Researcher: How does a small helical binder cover exposed aromatic rings while satisfying the polar groups among them? That is the problem at this site on Heme-binding protein 1 from Mytilus.

The target sequence is: MWSSILSFVSLLLVVQAATDNVKPWFCHKLDCPKFTVLQNTTDYQLRHYIPSKWVATNMTVTTYSHGQLFQKLFQYISGNNVPGQKVEMTAPVVTTVIPDTDGTTMYIMHFMIPYAVQANTPVPNDSDVYLVDVPAMDVYVKSFGGFARDNTYVTKLQELKTSLDTSATNLYDSSQFFTLGYDSPFAFINRHNEVWLQAVKA

The starting minibinder, 84 residues long, is: SREEIIERALEAYEEIAKEEGIEPEEKVKRIRRLIEILREIADADDDLVQDMKFGLYFDIDDAEEIDPEDREELLRLVKELIEA

The predicted pose of the binder on its target:
């Protein structure tokens, strides 16, 4: 009787733990920011993301080069930090895009710090690279497959705005948006990309 | 020309990325060939060239079918390209 009760309880706990922390398929084996889905429509999701820590670098330009930003973050995770420590790559690569009225745009590229090291994150050596504590946030998400070029992100962002603008209430911060790549630029199948608009609190 | 070398590199990358079921030893050979082509563009800061270097680094790091000693050597070679 005791052994049967313990076996049943143990099985229930294992099943519950396995279902509580299922990582999205598009993260593959990489660590990813954790979220819950608040709304799921045919056009978009509304997600709640828990707090997390990121490493970032930026540029303000008229002609964007993502390789320059990526290089700096790659050097950081490869050991360009005070302890000289390797930091594992995560998904997605997040770019915040903040257009200005003067024709320039600020681009901030982010890598998430793996959850395992967020409590003791290596300090960057490069003065252009910095750590960011991102609070819990809600985002409207448009997902799409295939290769994402600059025009693709713009098109998908406009589709997302069009869906949200049917509301009588303003739902999102229009001063910025985010682009998210989950895959190597040369992965040819099962690609996942996103654009985000940050939800405003009702 | 520089554009011709970039096109060769892109074609070589596609031969690695698009074919499923490449034998591990053949995959290593194709990666080494791509590294040599990319070395010909050592001073390029073009986003496509950078995407190939970084993509290749992470693709090798993820390739569990490649013998660990070969993978470590290939990662070292690509890191040299990235840092050049």
């Amino acid at each position: 009787m005791w052994s049967s009760i313990l076996s049943f309880v143990s099985l229930l706990l294992v099943v519950q733990a396995a279902t509580d922390n299922v990582k999205p398929w598009f993260c593959h084996k990489l660590d990813c920011p954790k979220f819950t889905v608040l709304q799921n429509t045919t056009d978009y999701q509304l997600r709640h993301y828990i707090p997390s820590k990121w490493v970032a670098t930026n540029m303000t330009v008229t002609t964007y080069s993502h390789g320059q930003l990526f290089q700096k973050l790659f050097q950081y995770i490869s050991g360009n930090n005070v302890p000289g420590q390797k930091v594992e790559m995560t998904a997605p690569v997040v770019t915040t895009v903040i257009p200005d009225t003067d024709g320039t745009t600020m681009y901030i590229m982010h890598f998430m710090i793996p959850y395992a090291v967020q409590a003791n994150t290596p300090v960057p050596n490069d003065s252009d690279v910095y750590l960011v504590d991102v609070p819990a946030m809600d985002v409207y998400v448009k997902s799409f497959g295939g290769f994402a070029r600059d025009n693709t992100y713009v098109t998908k962002l406009q589709e997302l705005k069009t869906s949200l603008d049917t509301s009588a209430t303003n739902l999102y911060d229009s001063s910025q948006f985010f682009t998210l790549g989950y895959d190597s630029p040369f992965a040819f199948i099962n690609r996942h990309n996103e654009v985000w608009l940050q939800a405003v609190k009702a | 020309s520089r554009e011709e070398i970039i096109e060769r590199a892109l074609e070589a990358y596609e031969e690695i990325a698009k074919e499923e079921g490449i034998e591990p030893e053949e995959k290593v050979k194709r990666i080494r060939r791509l590294i040599e082509i990319l070395r010909e563009i050592a001073d390029a800061d073009d986003d496509l060239v950078q995407d190939m270097k970084f993509g290749l680094y992470f693709d090798i790091d993820d390739a569990e079918e490649i013998d660990p000693e070969d993978r470590e050597e290939l990662l070292r070679l690509v890191k040299e390209l990235i840092e050049a």

Modeller: Every structure and change in binding here is a prediction, with no measurement behind it. Each mutant is compared with the incumbent, the best design so far.

Researcher: In binder helix 3, D51 hydrogen-bonds to target H66 and rests against P185 and F186, while D59 grazes target S184. Would D51H with D59N hurt how the binder sticks?

Modeller: Yes, it's predicted to hurt badly. No reliable bound arrangement emerges. Losing the aspartate's bond to H66 is a plausible cause, though both substitutions remove a negative charge.

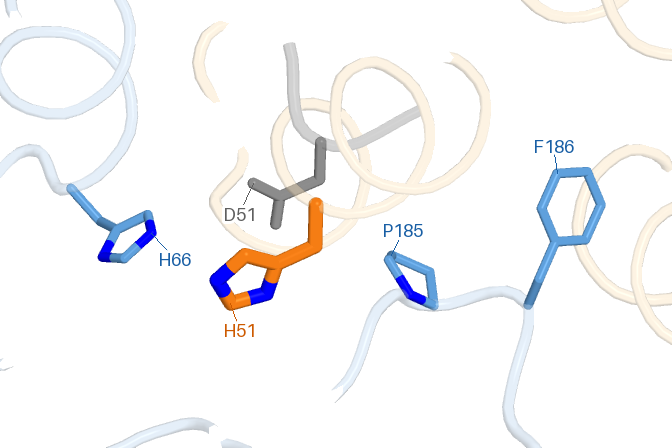
D51H, with the old side chain in gray, the new one in orange, and target H66, P185 and F186 in blue. Only one of the repeated predictions is pictured each time, with dashes for its possible hydrogen bonds; the text goes by what most predictions agree on, which may be fewer bonds.

Researcher: Neighbouring Q50 hydrogen-bonds to target Q71. Is the interaction likely to be reinforced by Q50N with D51L, which again replaces H66's partner?

Modeller: No, likely severely undermined, and the binder can't be placed with confidence. Leucine's side chain cannot hydrogen-bond, and asparagine may be too short to reach Q71.

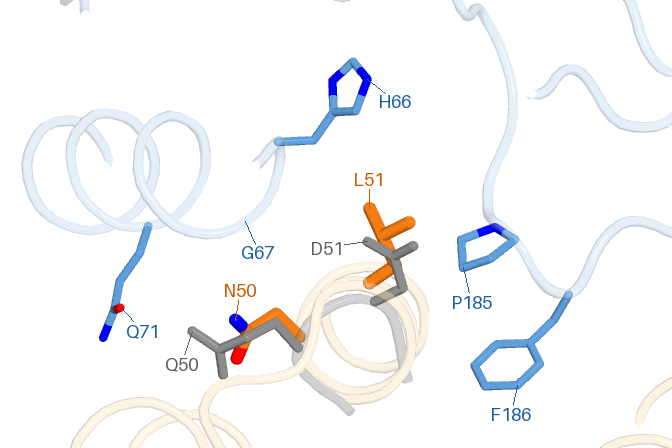
D51L and Q50N beside target H66, G67, Q71, P185 and F186.

Researcher: L48, also in helix 3, touches target F186, as D51 does. Is the L48D, D51E mutant worse at binding than the incumbent?

Modeller: Yes, predicted worse, with no dependable complex. Glutamate keeps the charge but may overreach H66, and an aspartate is a poor partner for a phenyl ring's face.

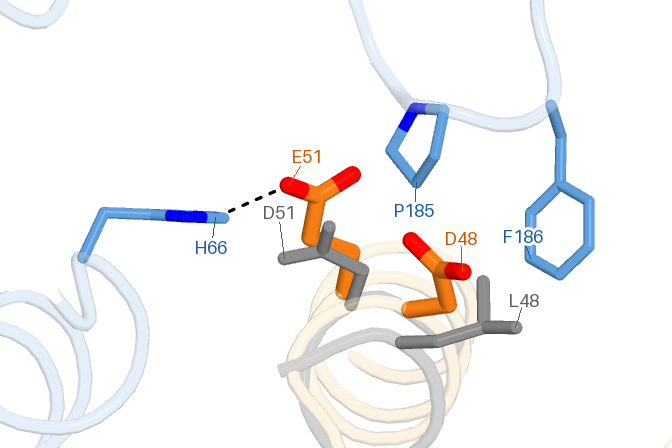
D51E and L48D with target H66, P185 and F186.

Researcher: In helix 4, I82 leans on target F74, and its backbone hydrogen-bonds to Q71. What happens to binding when the binder carries I82M?

Modeller: Binding probably deteriorates, and the docking becomes uncertain. Both residues are hydrophobic, so isoleucine's stiffer, branched shape may be what matters.

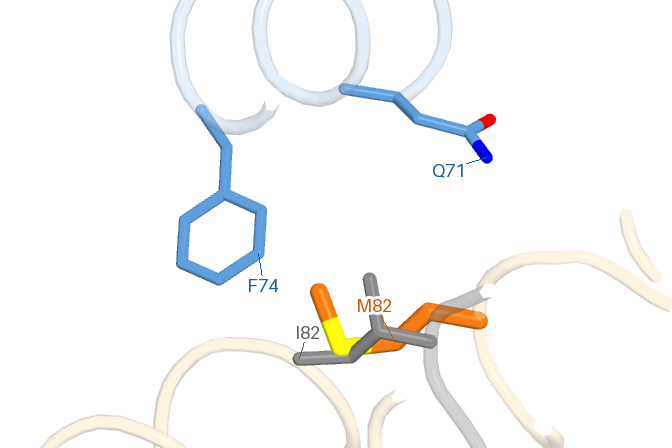
I82M near target Q71 and F74.

Researcher: Y13 in helix 1 lies against target F186, and K79 in helix 4 brushes target S78. Would Y13K with K79L hurt binding?

Modeller: No, likely no real effect, so the incumbent stays. K13 still meets F186, L79 reaches target F74, and binder D61 gains a salt bridge to target K86. However, binder A17 and K18 leave target F188, and D51 leaves F186. The gains and losses may cancel.

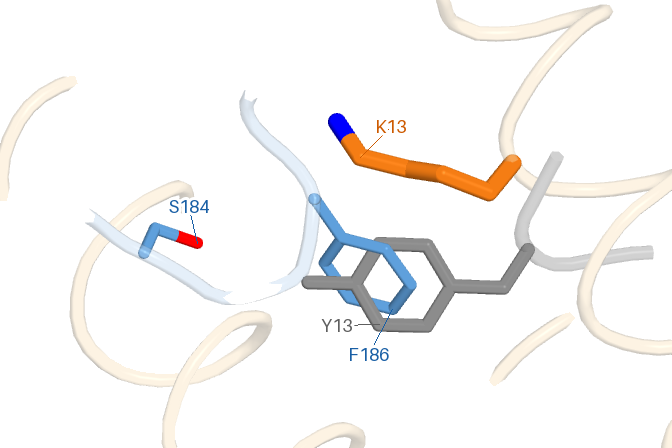
Y13K with target S184 and F186.

Researcher: E83 in helix 4 has no lasting contact with the target. Is E83N likely to reinforce the interaction?

Modeller: Yes, likely reinforced, and this mutant becomes the incumbent. N83 hydrogen-bonds to target Q75. A short amide that can both donate and accept plausibly suits that glutamine better than the longer acid does.

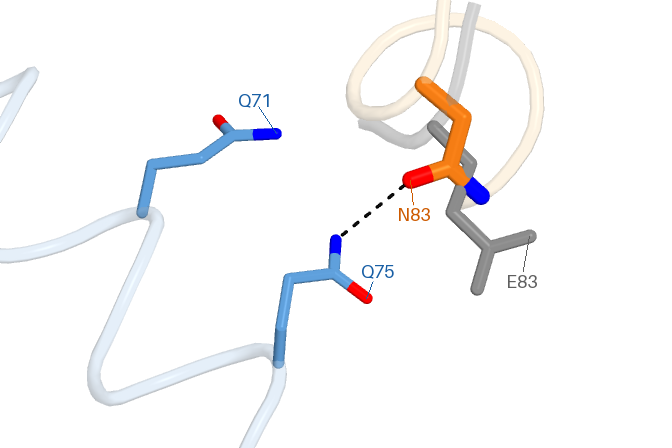
E83N beside target Q71 and Q75.

Researcher: In helix 3, D47 hydrogen-bonds to target S65 and H66 and to the backbone of H66 and G67, while D62 forms a salt bridge with target K29. Is the D47N, D62W mutant worse than the incumbent?

Modeller: Yes, it's expected to bind worse. N47 still touches H66 but bonds only to S65, and W62 lies against target L30 with the salt bridge gone. Either loss of polar contacts could be responsible.

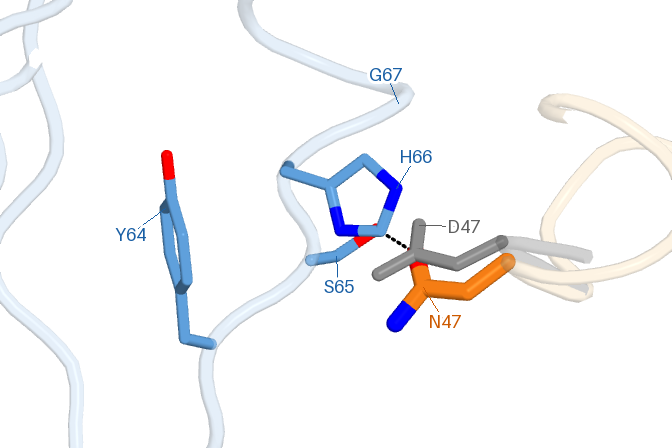
D47N with target Y64, S65, H66 and G67.

Researcher: E14 in helix 1 only skims target F188. What happens with E14Y plus D47H, replacing the aspartate that bonds to target S65, H66 and G67?

Modeller: Binding probably deteriorates sharply, leaving no convincing complex. I suspect histidine cannot accept the cluster of hydrogen bonds that a carboxylate can, but the tyrosine may contribute.

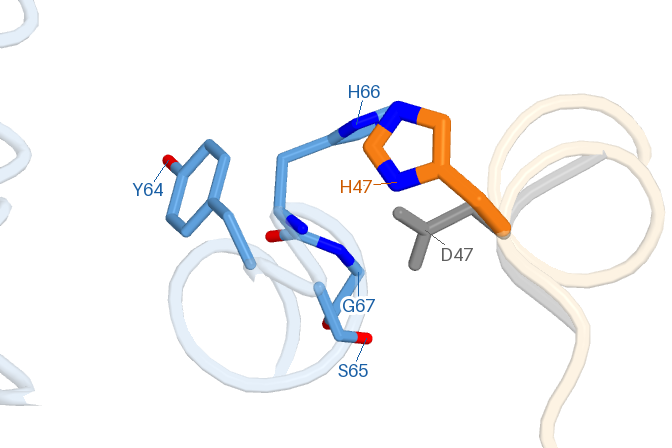
D47H, laid onto the earlier design's pose, with target Y64, S65, H66 and G67.

Researcher: D62 pairs with target K29, and I82 contacts target F74 and Q71. Would D62E with I82N hurt binding?

Modeller: Yes, it's predicted to hurt a great deal, and the binder's position is unresolved. D62E preserves the charge, so a polar amide beside F74 seems the likelier culprit, although the two effects aren't separated.

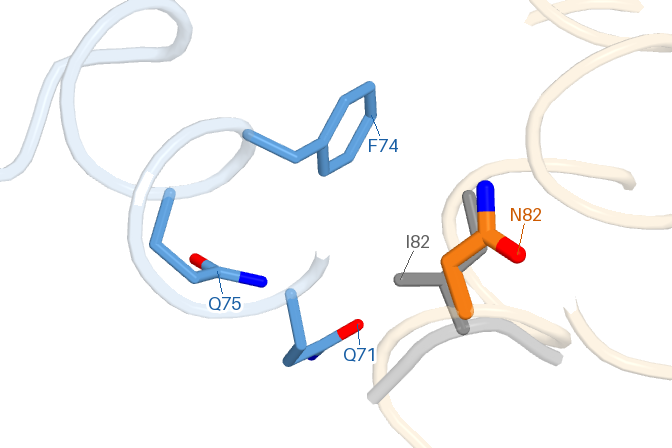
I82N near target Q71, F74 and Q75.

Researcher: F58 in helix 3 nestles among target F70, F74 and M89. Is the interaction likely to be reinforced by F58G?

Modeller: No, likely greatly undermined, with no trustworthy placement. Glycine presumably leaves that hydrophobic patch unfilled, and it may loosen the helix too.

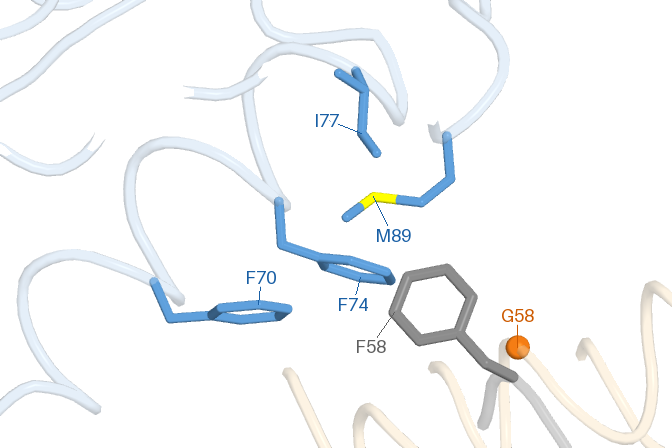
F58G with target F70, F74, I77 and M89.

Researcher: K18 in helix 1 touches target F188, while Q50 touches target G67 and hydrogen-bonds to Q71. Is the K18R, Q50M mutant worse at binding than the incumbent?

Modeller: No, it's predicted to be better, and both substitutions carry forward. M50 lies along G67 and Q71, R18 has no persistent contact, and binder F58 now also reaches target I77. Methionine's nonpolar packing may outweigh the lost hydrogen bond, but neither substitution can be credited alone.

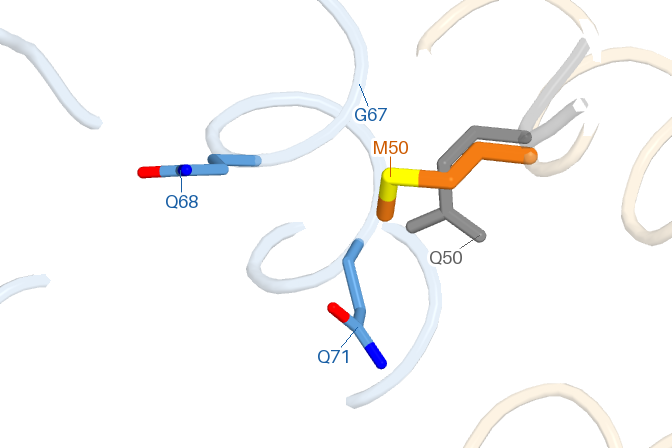
Q50M beside target G67, Q68 and Q71.

Researcher: F54 in helix 3 presses against target F70, Q71 and F74. What happens to binding with F54D?

Modeller: It probably deteriorates steeply, and no credible bound structure remains. The likely cost is twofold: aromatic packing is lost, and a charge must shed water to sit beside two phenyl rings.

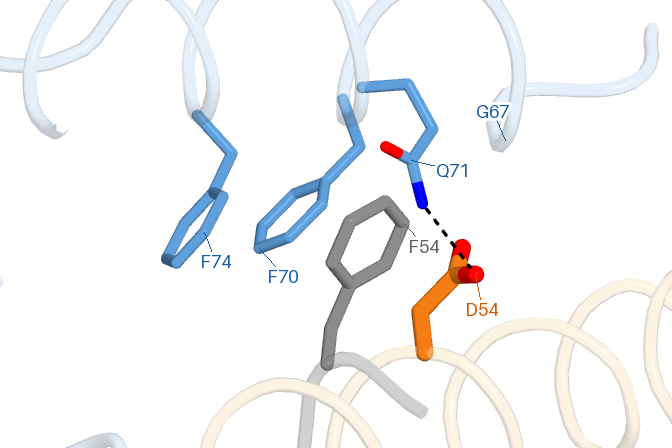
F54D with target G67, F70, Q71 and F74.

Researcher: F58 now contacts target F70, F74, I77 and M89. Would F58D hurt how the binder sticks?

Modeller: Yes, it should hurt severely, with no well-defined docking. As with glycine, the patch probably loses its hydrophobic filling, and those four side chains offer a carboxylate no good partner.

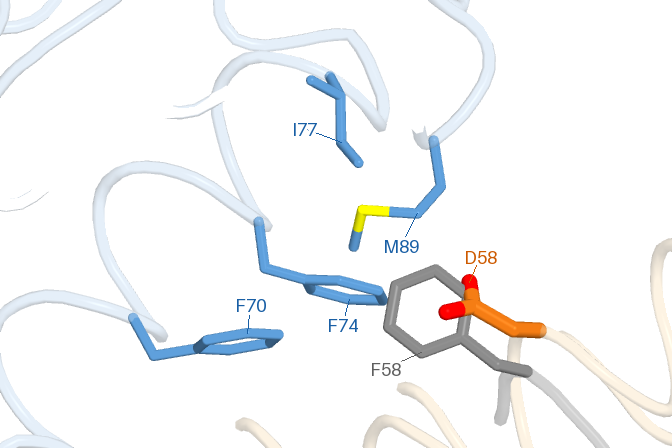
F58D among target F70, F74, I77 and M89.

Researcher: M52 in helix 3 touches target F186. Is M52I likely to reinforce the interaction?

Modeller: No, it's likely left as is, and M52 stays. I52 also touches F186, suggesting that either hydrophobic residue serves. Binder K79 gains a hydrogen bond to the backbone of target S78, without evident benefit.

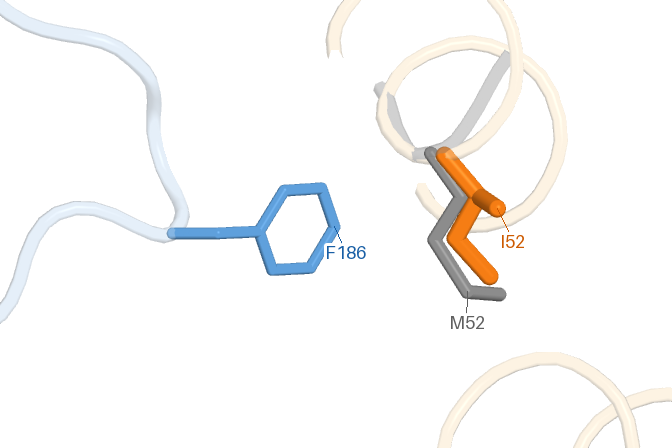
M52I beside target F186.

Researcher: M50 covers target G67 and Q71, and F58 sits among those four hydrophobic target residues. Is the M50N, F58W mutant worse than the incumbent?

Modeller: Yes, far worse by prediction, with no reliable binding geometry. Tryptophan may be too bulky, and asparagine may forfeit methionine's packing. Either could explain it.

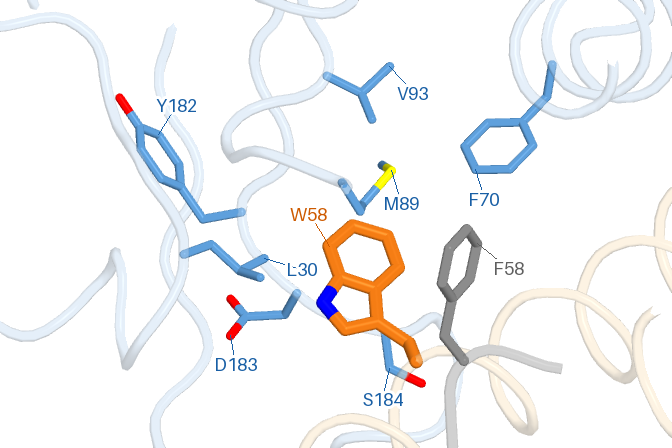
F58W with target residues including L30, F70, M89, V93 and Y182.

Researcher: Y13 rests on target F186, and D59 in helix 3 has no steady partner on the target. What happens when the binder carries Y13K and D59Y?

Modeller: Binding probably improves, making this the incumbent. K13 touches F186 and hydrogen-bonds to the backbone of target P185. Binder Y59, A17 and L56 gather around F186, while L48, D51 and M52 let go of it. Y13K brings no predicted gain alongside K79L, which hints that the new aromatic contact matters, though the pair may work together.

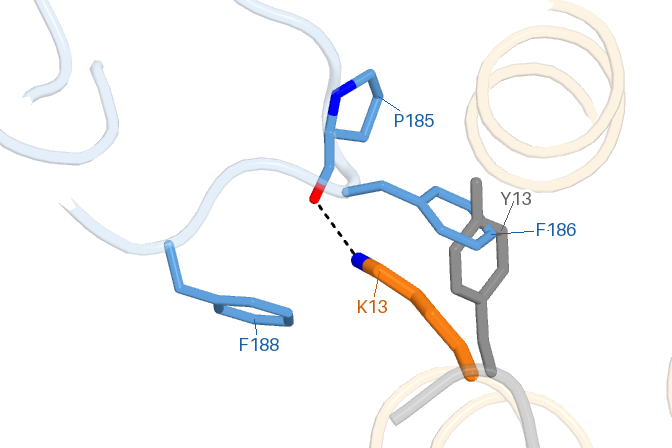
Y13K with target P185, F186 and F188.

Researcher: A17 in helix 1 touches target F186 and F188, and K79 hardly reaches target S78. Would A17I with K79G hurt binding?

Modeller: No, likely no real effect, and neither is kept. I17 meets both rings, and G79 makes no stable contact. Binder L34 gains F186 while F58 loses target I77, perhaps an even trade.

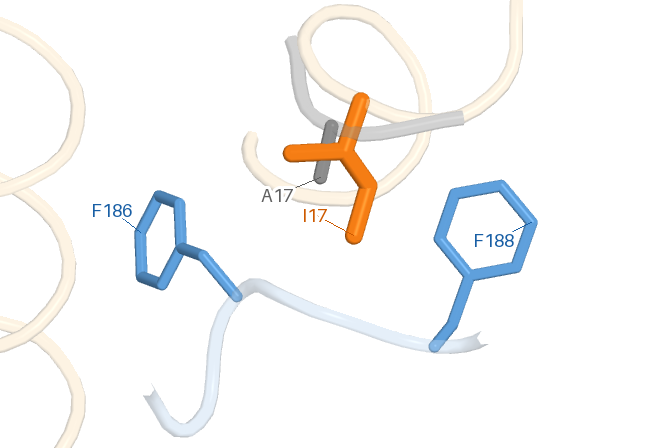
A17I beside target F186 and F188.

Researcher: F54 contacts target F70, Q71 and F74, and I82 contacts the latter two. Is the interaction likely to be reinforced by F54Y with I82M?

Modeller: No, likely undermined. Y54 keeps the same neighbours, and M82 touches F74 but loses the backbone bond to Q71. Binder N83 loses target Q75 and F58 loses I77, although binder K13 adds packing against target P185, and I16 and L34 against F186. I82M is unfavourable alone in the starting design, so the tyrosine need not be at fault.

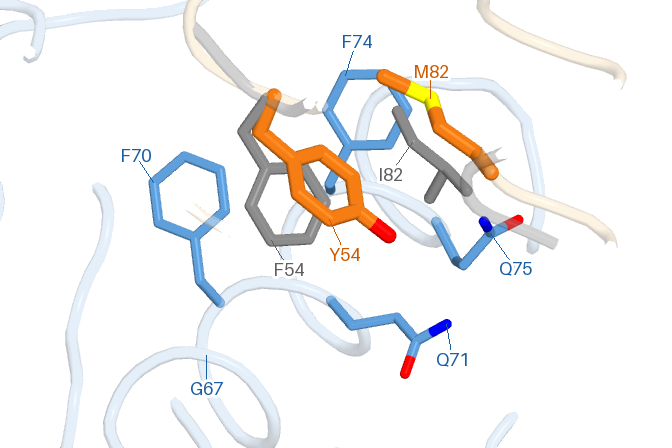
F54Y and I82M with target G67, F70, Q71, F74 and Q75.

Researcher: Which design comes out best overall?

Modeller: The one carrying Y13K, K18R, Q50M, D59Y and E83N. It is predicted to bind far better than the start, with a confidently modelled interface.

Its sequence is: SREEIIERALEAKEEIAREEGIEPEEKVKRIRRLIEILREIADADDDLVMDMKFGLYFYIDDAEEIDPEDREELLRLVKELINA

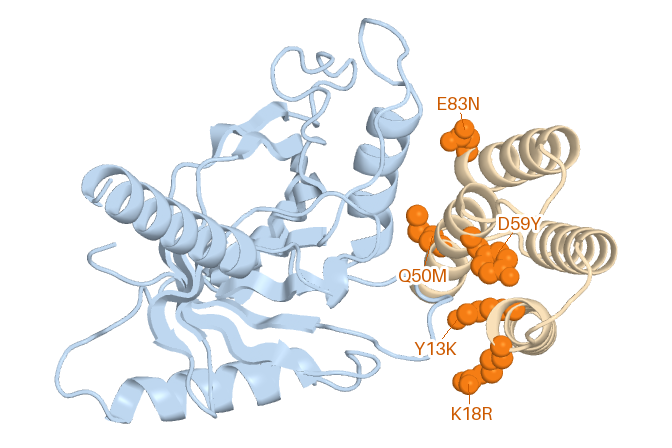
The whole final complex, with the target pale blue, the binder pale orange, and side chains that differ from the start as orange spheres.

Researcher: So what does this target want from a binder?

Modeller: The predictions favour a hydrophobic centre, with binder F54 and F58 together covering target F70, F74, I77 and M89, and binder Y57 and branched I82 also meeting F74. Aspartate at 54 or 58, glycine at 58 and methionine at 82 are each disfavoured. Tryptophan at 58 and asparagine at 82 are suspect, though seen only in pairs.

Around that centre, they favour matched polar groups: binder D47 and D51 for target S65 to G67, D62 for target K29, and N83 for target Q75. Every mutant replacing one of those aspartates is predicted to bind worse, although each carries a second substitution.

They also favour, on evidence from paired substitutions, methionine at binder position 50, and K13 with Y59 against the target's P185 and F186 loop, where binder A17 and R18 touch F188 in the final model. Positions 17 and 52 appear to accept isoleucine, but extra contacts alone do not ensure better predicted binding.